The target is large ribosomal subunit protein uL23 from Candidatus Roizmanbacteria.

Target sequence: MKINEVVLSPVLTEKATLLAKNKVYMFYVNPRSDKNKIKQVLEKIYAVKISSVRTMNRIGKVKRVGRSMKMKQLPNQKIAYVKVSTGKIDLFPQA

Starting nanobody (VHH), numbered sequentially along the chain: QVQLQESGGGLVQAGGSLRLSCAASGRTSGIATMGWFRQAPGKEREFVATIAWSAGNTYYTDSVKGRFTISRDNAKNTVYLQMNSLKPDDTAVYYCAALRLDYDSSGRLRTYWYWGQGTQVTVSS

This is the structural model for those sequences.
């Protein structure tokens, strides 16, 4: 599993923003990844040290897609909660 | 839409030093980290070092700790790799990488990876 296939994107909800104040960050991750791999990859790509990782799975919701009345079940999601012990992950590098 | 241009590679004797540079151009706002990977012939590309763009903290693979130093110049959108005490095993093409965060058309925050073309580093015994 390639490094860019393990961690997909940060989660930027109001909950995620509040957790980030306490150095807990939420990420969408590959459903086939495990906690140890998630930790290793995040430490490398964000240059931080992580003390713990928790994961949870969410069932994808059904939503309308495109311009028609077609409905599609969105992919299931795995979310990692990671506690950073050293360093900081900047989730708001805006254009 | 981010272009990365590496420079500074070349031939050097074992124990010598080289300094690699990588300049980012194009749509560079939102870069969260930059770093270096390397690939020796017949091997997979491997992680070398990263630097957090805003905070400046660094991370190194074990085989280069104490010999390589990554640094940045945010004003120039440029990352550097100072490579000291070079060994023949460091021979590889070195690739610059950038991780940029931006919103897609649906308003979701996405990660984008960009890679340079690579610069050859050859360490002779």

All structures and changes in binding described here are predictions, and none has been measured.

The first mutant carries Leu109→Pro in the binder's CDR3, where the leucine rests against target Pro10 and Leu12. Computed binding goes up, and this mutant becomes the incumbent. Proline keeps the same partners, and the new contacts lie elsewhere: binder Ala32 meets target Pro93, binder Tyr59 hydrogen-bonds to target Glu43, and binder Tyr103 to the backbone of target Leu91. Proline restricts the backbone, so it may hold CDR3 in a shape that seats the nanobody better.

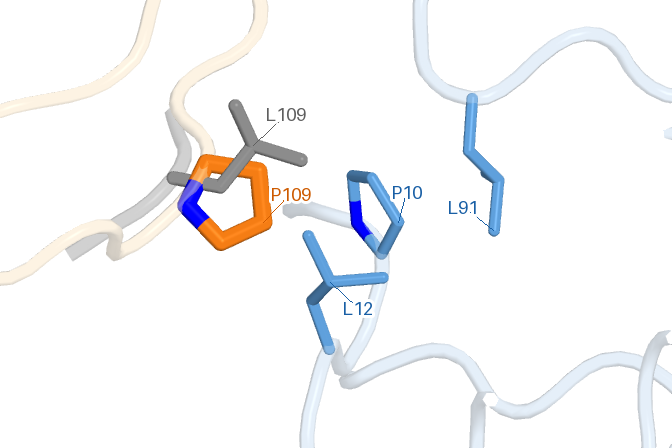
Binder Leu109→Pro beside target Pro10, Leu12 and Leu91, with the old side chain gray, the new one orange and target residues blue. Only one of the repeated predictions is pictured each time, with dashes for its possible hydrogen bonds; the text counts only contacts that most of the models share.

Leu101→His and Arg108→Lys come together in CDR3. Binder Leu101 lies among target Pro10, Leu91 and Pro93, while Arg108 has no lasting contact with the target. The modelled interface deteriorates. The histidine hydrogen-bonds to target Tyr46 but leaves Pro93, and the lysine finds no steady partner. Binder Ala32 also parts from target Pro93, and the hydrogen bond to target Glu43 disappears. A polar ring in a nonpolar patch is the likelier cause, though the mutations are not tested separately.

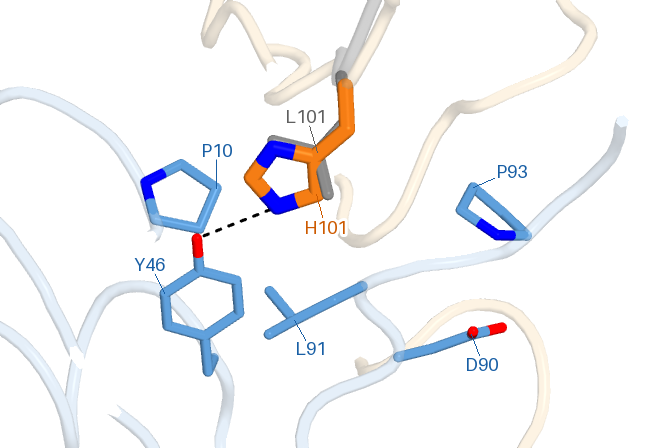
Binder Leu101→His among target Pro10, Tyr46, Leu91 and Pro93.

Trp113→Gln replaces a CDR3 ring that lies against target Asn4 and Ile45. The mutant is expected to be a much weaker binder, and it cannot be placed reliably on the target. Glutamine is smaller and more polar, so it probably cannot cover target Ile45 as the broad indole does.

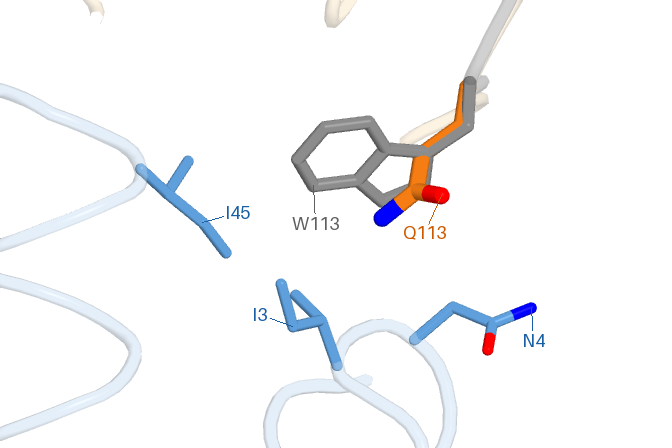
Binder Trp113→Gln near target Ile3, Asn4 and Ile45.

The next mutant pairs Gly30→Tyr in CDR1 with Leu99→Ser in CDR3. The glycine only grazes target Pro93 and Gln94, whereas the leucine sits against target Ile45 and Tyr46. Computed binding falls sharply, with no dependable structure of the complex. Serine would remove nonpolar contact and tyrosine would add bulk, and either could be responsible.

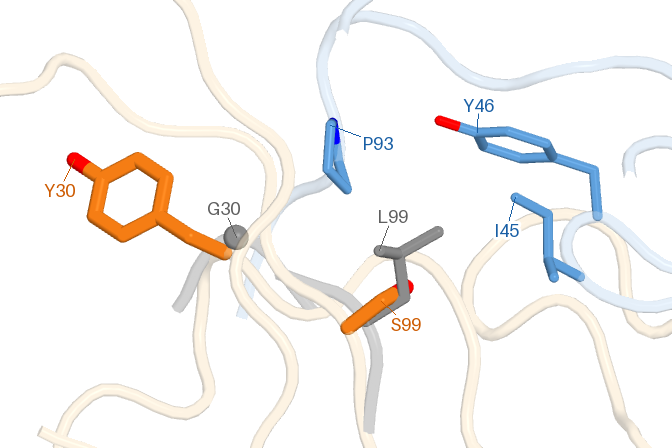
Binder Gly30→Tyr and Leu99→Ser laid onto the incumbent's pose, with target Ile45, Tyr46 and Pro93.

In CDR2, Tyr59→His changes a residue that lies along target Glu43, Lys44 and Ala47 and hydrogen-bonds to that glutamate. The modelled interface deteriorates badly, and the binder's position becomes uncertain. The smaller, more polar ring may offer too little surface to the alanine and the aliphatic parts of the charged side chains.

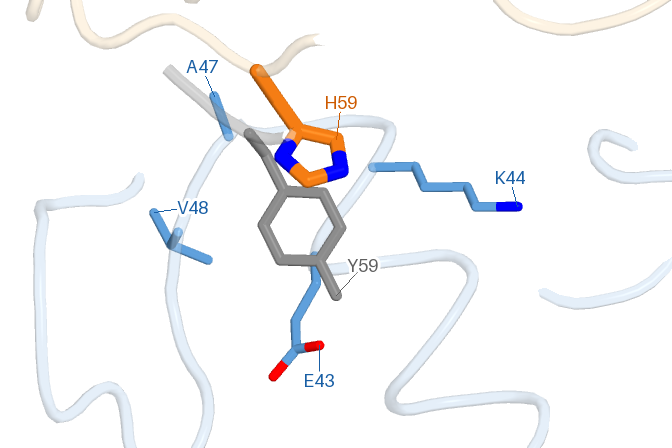
Binder Tyr59→His beside target Glu43, Lys44 and Ala47.

Gly30→Leu puts a side chain on the CDR1 glycine that skims target Pro93 and Gln94. Computed binding goes down. The leucine makes firmer contact with target Pro93, but binder Ala32 loses its own contact there. The branched side chain may crowd the loop and alter how it meets the target.

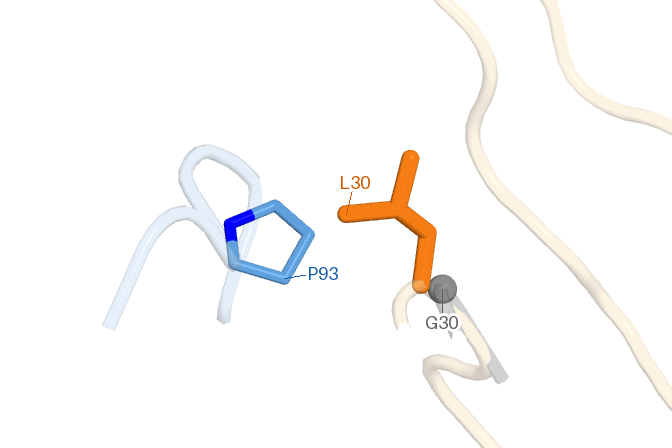
Binder Gly30→Leu next to target Pro93.

Ser29→Tyr alters the neighboring CDR1 residue, which in the incumbent only brushes target Ala95. Computed binding stays about level, and the mutation is not kept. The tyrosine does settle against that alanine, but contact with the possibly mobile end of the target chain may be worth little.

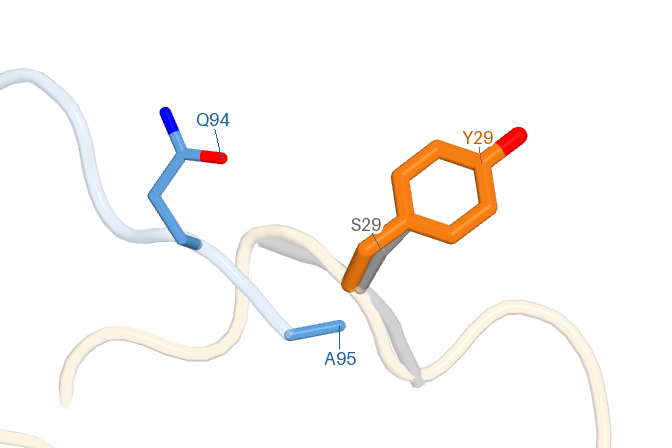
Binder Ser29→Tyr near target Gln94 and Ala95.

Ile31→Val in CDR1 is combined with Leu99→Gln in CDR3. The isoleucine has marginal contact with target Pro93, and the leucine leans on target Ile45 and Tyr46. A far weaker binder is expected, and no trustworthy pose emerges. An amide facing those hydrophobic side chains is a plausible cause, echoing the serine mutant, but a share for the valine cannot be excluded.

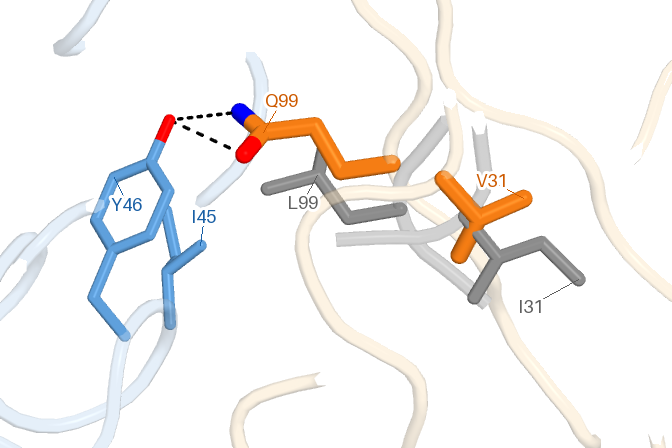
Binder Leu99→Gln and Ile31→Val, with target Ile45 and Tyr46.

Tyr59→Trp enlarges the CDR2 ring that covers target Glu43, Lys44 and Ala47 and removes the hydroxyl it offers to Glu43. The modelled interface is about as good as before, so the incumbent stays. Tryptophan covers the same residues without the hydrogen bond. Binder Phe47 gains target Ile3, while binder Thr33, Thr50 and Trp113 lose packing against target Tyr46, Lys44 and Asn4, respectively. Set beside the histidine result, this suggests that a broad aromatic face matters more here than the hydrogen bond.

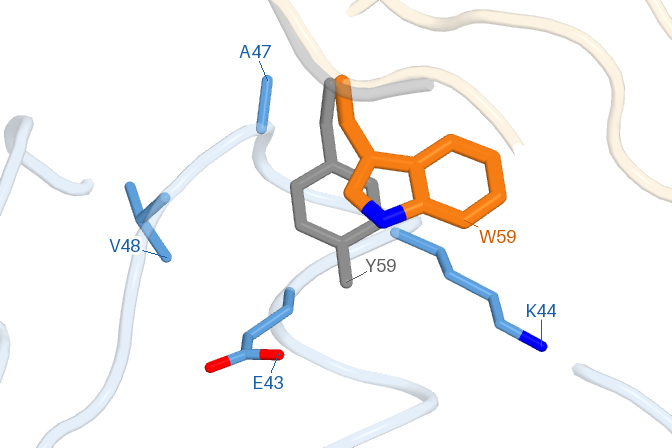
Binder Tyr59→Trp beside target Glu43, Lys44 and Ala47.

Leu101→Trp brings an indole to the CDR3 position flanked by target Pro10, Leu91 and Pro93. Computed binding drops steeply, leaving no clear placement from which to read contacts. Tryptophan is hydrophobic but probably too large for the space that leucine fills.

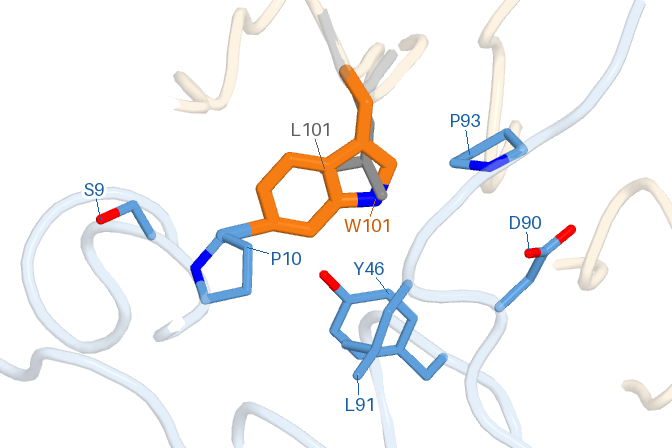
Binder Leu101→Trp among target Pro10, Tyr46, Leu91 and Pro93.

Leu101→Phe presents a smaller ring to the leucine's partners, target Pro10, Leu91 and Pro93. This mutant is also expected to be a much weaker binder, and its pose is unresolved. Since phenylalanine is nonpolar like leucine, its size and flat, rigid shape are the likely trouble.

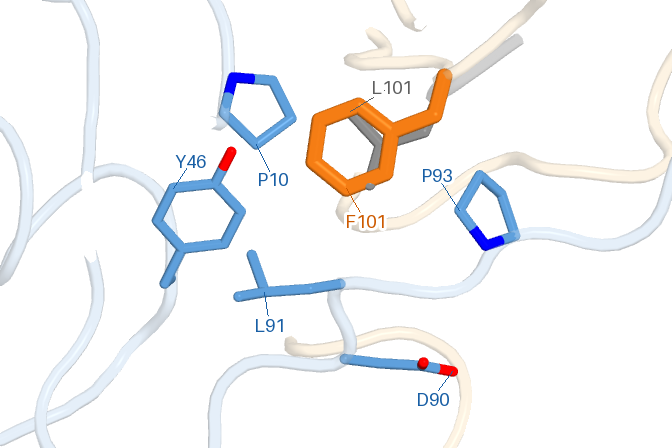
Binder Leu101→Phe among target Pro10, Tyr46, Leu91 and Pro93.

Thr33→Ile in CDR1 comes with Thr50→Asn in CDR2. Binder Thr33 hydrogen-bonds to the backbone of target Ile45 and touches Tyr46 beside it, while binder Thr50 contacts target Lys44 and bonds to its backbone. The modelled interface deteriorates severely, and no bound arrangement is predicted with confidence. Isoleucine has no hydroxyl and asparagine holds its polar group farther out, so the backbone bonds may break, although neither mutation can be blamed individually.

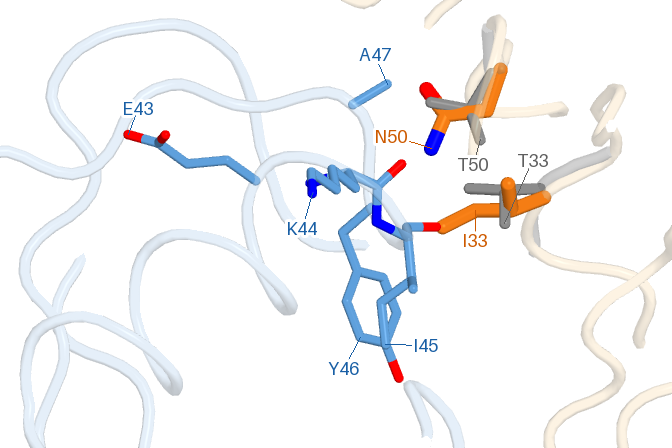
Binder Thr33→Ile and Thr50→Asn laid onto the incumbent's pose, with target Lys44, Ile45 and Tyr46.

Tyr59→Leu and Tyr103→Gln exchange rings in CDR2 and CDR3. Binder Tyr59 spans target Glu43, Lys44 and Ala47; binder Tyr103 touches target Leu12 and Phe92 and hydrogen-bonds to the target's Leu91 backbone. Computed binding goes far down, and the complex is too uncertain to interpret. Lost aromatic surface and hydrogen bonding at either site could account for it.

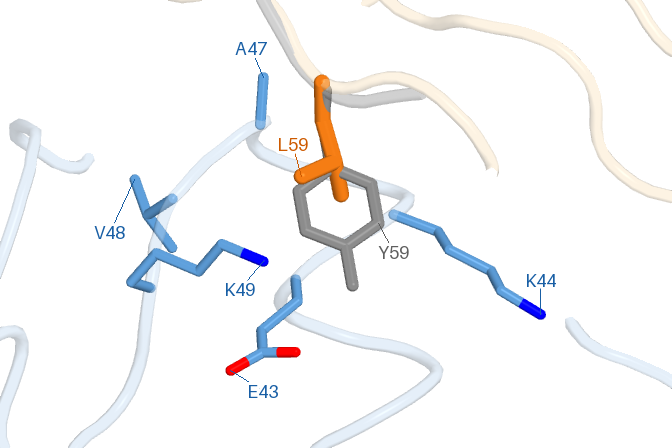
Binder Tyr59→Leu beside target Glu43, Lys44 and Ala47.

Gly30→Asn places a small polar side chain where CDR1 passes lightly over target Pro93 and Gln94. There is no appreciable change in computed binding, and the glycine stays. Asparagine only grazes these residues and target Ala95. Binder Ala32 loses target Pro93, just as with Gly30→Leu, so that loss alone does not explain the leucine's penalty. Asparagine may simply accommodate a glycine-like backbone more easily.

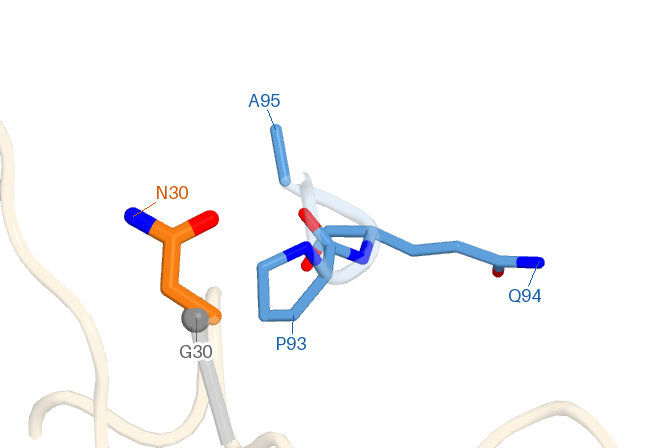
Binder Gly30→Asn near target Pro93, Gln94 and Ala95.

Ala32→Val in CDR1 is joined with Tyr59→Trp in CDR2. The alanine touches target Pro93, and the tyrosine covers target Glu43, Lys44 and Ala47. The modelled interface improves, and both mutations join Pro109 in a new incumbent. Each new side chain keeps its predecessor's partners, though the bond to target Glu43 goes. Binder Phe47 reaches target Ile3, binder Thr111 takes over from Leu101 against target Pro10, and binder Thr33 and Thr50 lose some packing. Because Tyr59→Trp alone changes little, the gain probably comes from valine fitting target Pro93 more fully, perhaps with help from the tryptophan.

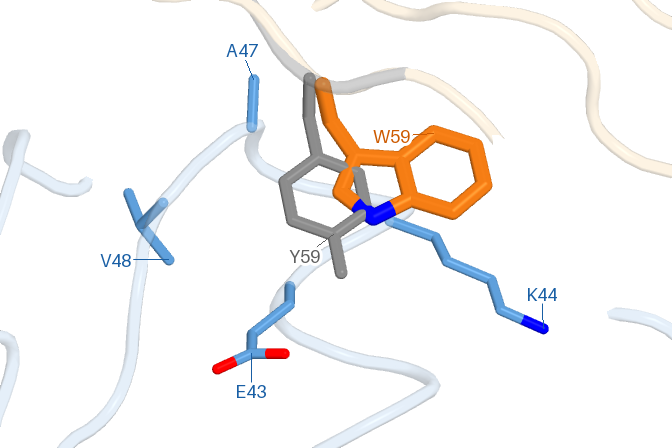
Binder Tyr59→Trp with target Glu43, Lys44, Ala47 and Val48.

On this incumbent, Trp59→Tyr is paired with Thr111→Gly in CDR3. The tryptophan lies over target Glu43, Lys44 and Ala47, and the threonine against target Pro10. The result is expected to be a far weaker binder. Tyrosine keeps the tryptophan's partners, but glycine makes no stable contact. Binder Phe47 leaves target Ile3, while binder Thr33 and Asn57 gain packing against target Ile45 and Ala47. Glycine may loosen CDR3 as well as removing a contact, which makes it the stronger suspect, though its effect is not isolated.

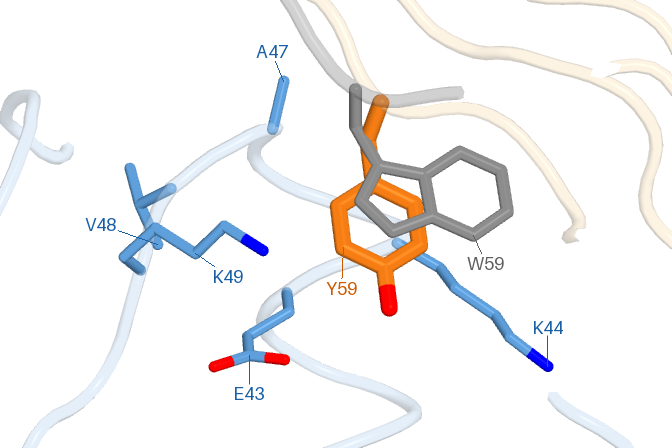
Binder Trp59→Tyr beside target Glu43, Lys44 and Ala47.

Leu101→Phe is now made in the incumbent with Val32 and Trp59, where the leucine touches target Leu91 and Pro93. Computed binding goes down by a wide margin. The ring keeps those partners and adds target Pro10 and Tyr46, yet binder Trp59, Leu99 and Tyr103 lose target Glu43, Tyr46 and Leu12, respectively. Despite some new packing by binder Thr33, Thr50 and Asn57, the ring seems to make room for itself by displacing more useful contacts.

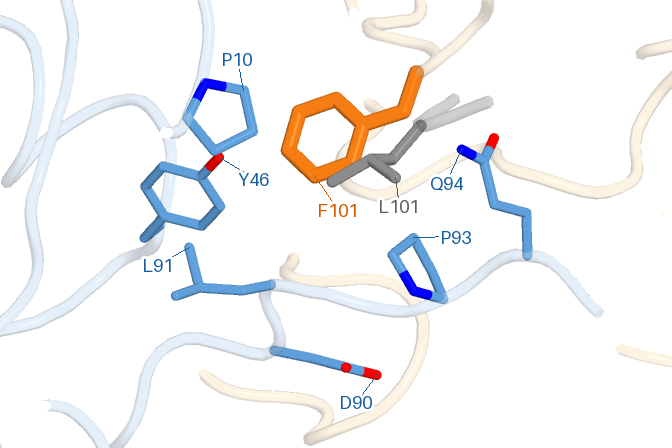
Binder Leu101→Phe with target Pro10, Tyr46, Leu91 and Pro93.

Gly30→Asn and Leu101→Tyr change the glycine that skirts target Pro93 and Gln94 and the leucine that meets target Leu91 and Pro93. The modelled interface deteriorates greatly, and the binder shifts on the target. Asparagine remains peripheral, while tyrosine holds only target Pro93. Binder Trp59, Leu99 and Tyr103 lose the same contacts as with phenylalanine. As Gly30→Asn is about neutral in the earlier incumbent, the bulky ring is the probable cause.

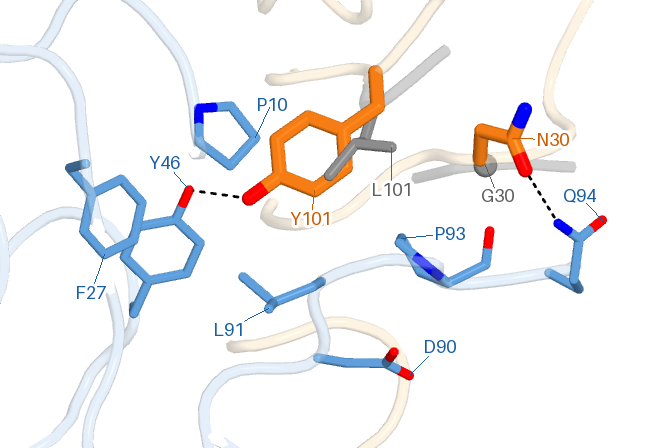
Binder Leu101→Tyr and Gly30→Asn, with target Pro10, Tyr46, Leu91, Pro93 and Gln94.

Leu99→Tyr enlarges the CDR3 residue that rests on target Tyr46. Computed binding falls a long way, and the mutant has no well-defined pose. Together with the serine and glutamine mutants, each carrying another mutation, this suggests a site suited to a nonpolar side chain of moderate size.

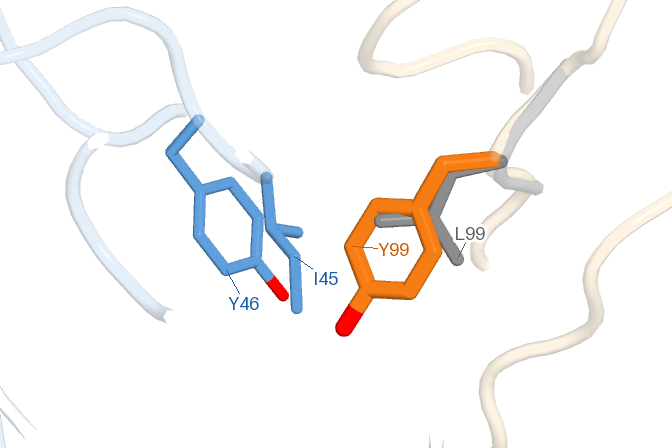
Binder Leu99→Tyr laid onto the incumbent's pose, with target Ile45 and Tyr46.

The best design overall carries Ala32→Val, Tyr59→Trp and Leu109→Pro. It is expected to be a much stronger binder than the starting nanobody, and its interface is predicted with confidence.

Final sequence: QVQLQESGGGLVQAGGSLRLSCAASGRTSGIVTMGWFRQAPGKEREFVATIAWSAGNTWYTDSVKGRFTISRDNAKNTVYLQMNSLKPDDTAVYYCAALRLDYDSSGRPRTYWYWGQGTQVTVSS

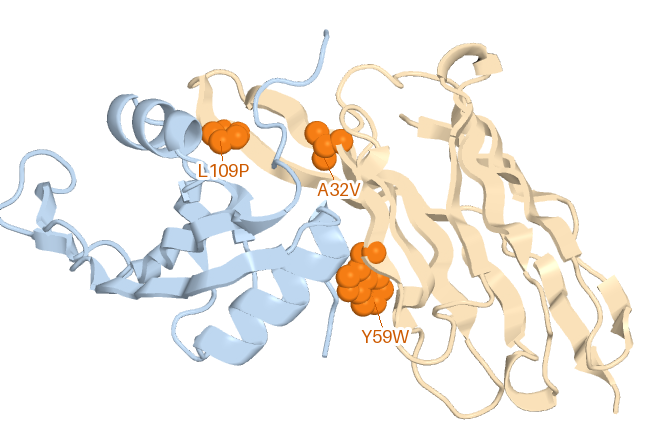
The final complex, with the target pale blue, the binder pale orange and the side chains that differ from the start as orange spheres.

The predictions favor a binder that meets this target's nonpolar patches with closely sized aliphatic side chains: Leu99 against target Tyr46, Leu101 against target Leu91 and Pro93, and Val32 against target Pro93. They prefer proline to leucine at binder position 109, over target Pro10 and Leu12. Broad aromatics suit other sites, with tryptophan or tyrosine at position 59 across target Glu43, Lys44 and Ala47, and Trp113 over target Ile3 and Ile45. The binder's framework residues Phe37, Phe47 and Trp115, which are never varied, also gather around target Ile3.

The predictions also favor keeping binder Thr33, Thr50 and Tyr103, which hydrogen-bond to the target backbone at Ile45, Lys44 and Leu91, respectively, and binder Thr111 against target Pro10. That evidence is less direct, since each is changed only alongside another residue.

They argue against rings at binder position 101, polar or bulky replacements at 99, histidine at 59, glutamine at 113 and leucine at 30. Reaching toward the target's C-terminus from positions 29 and 30 brings no computed gain. A side chain that adds contacts of its own is best judged by whether the rest of the modelled interface stays in place.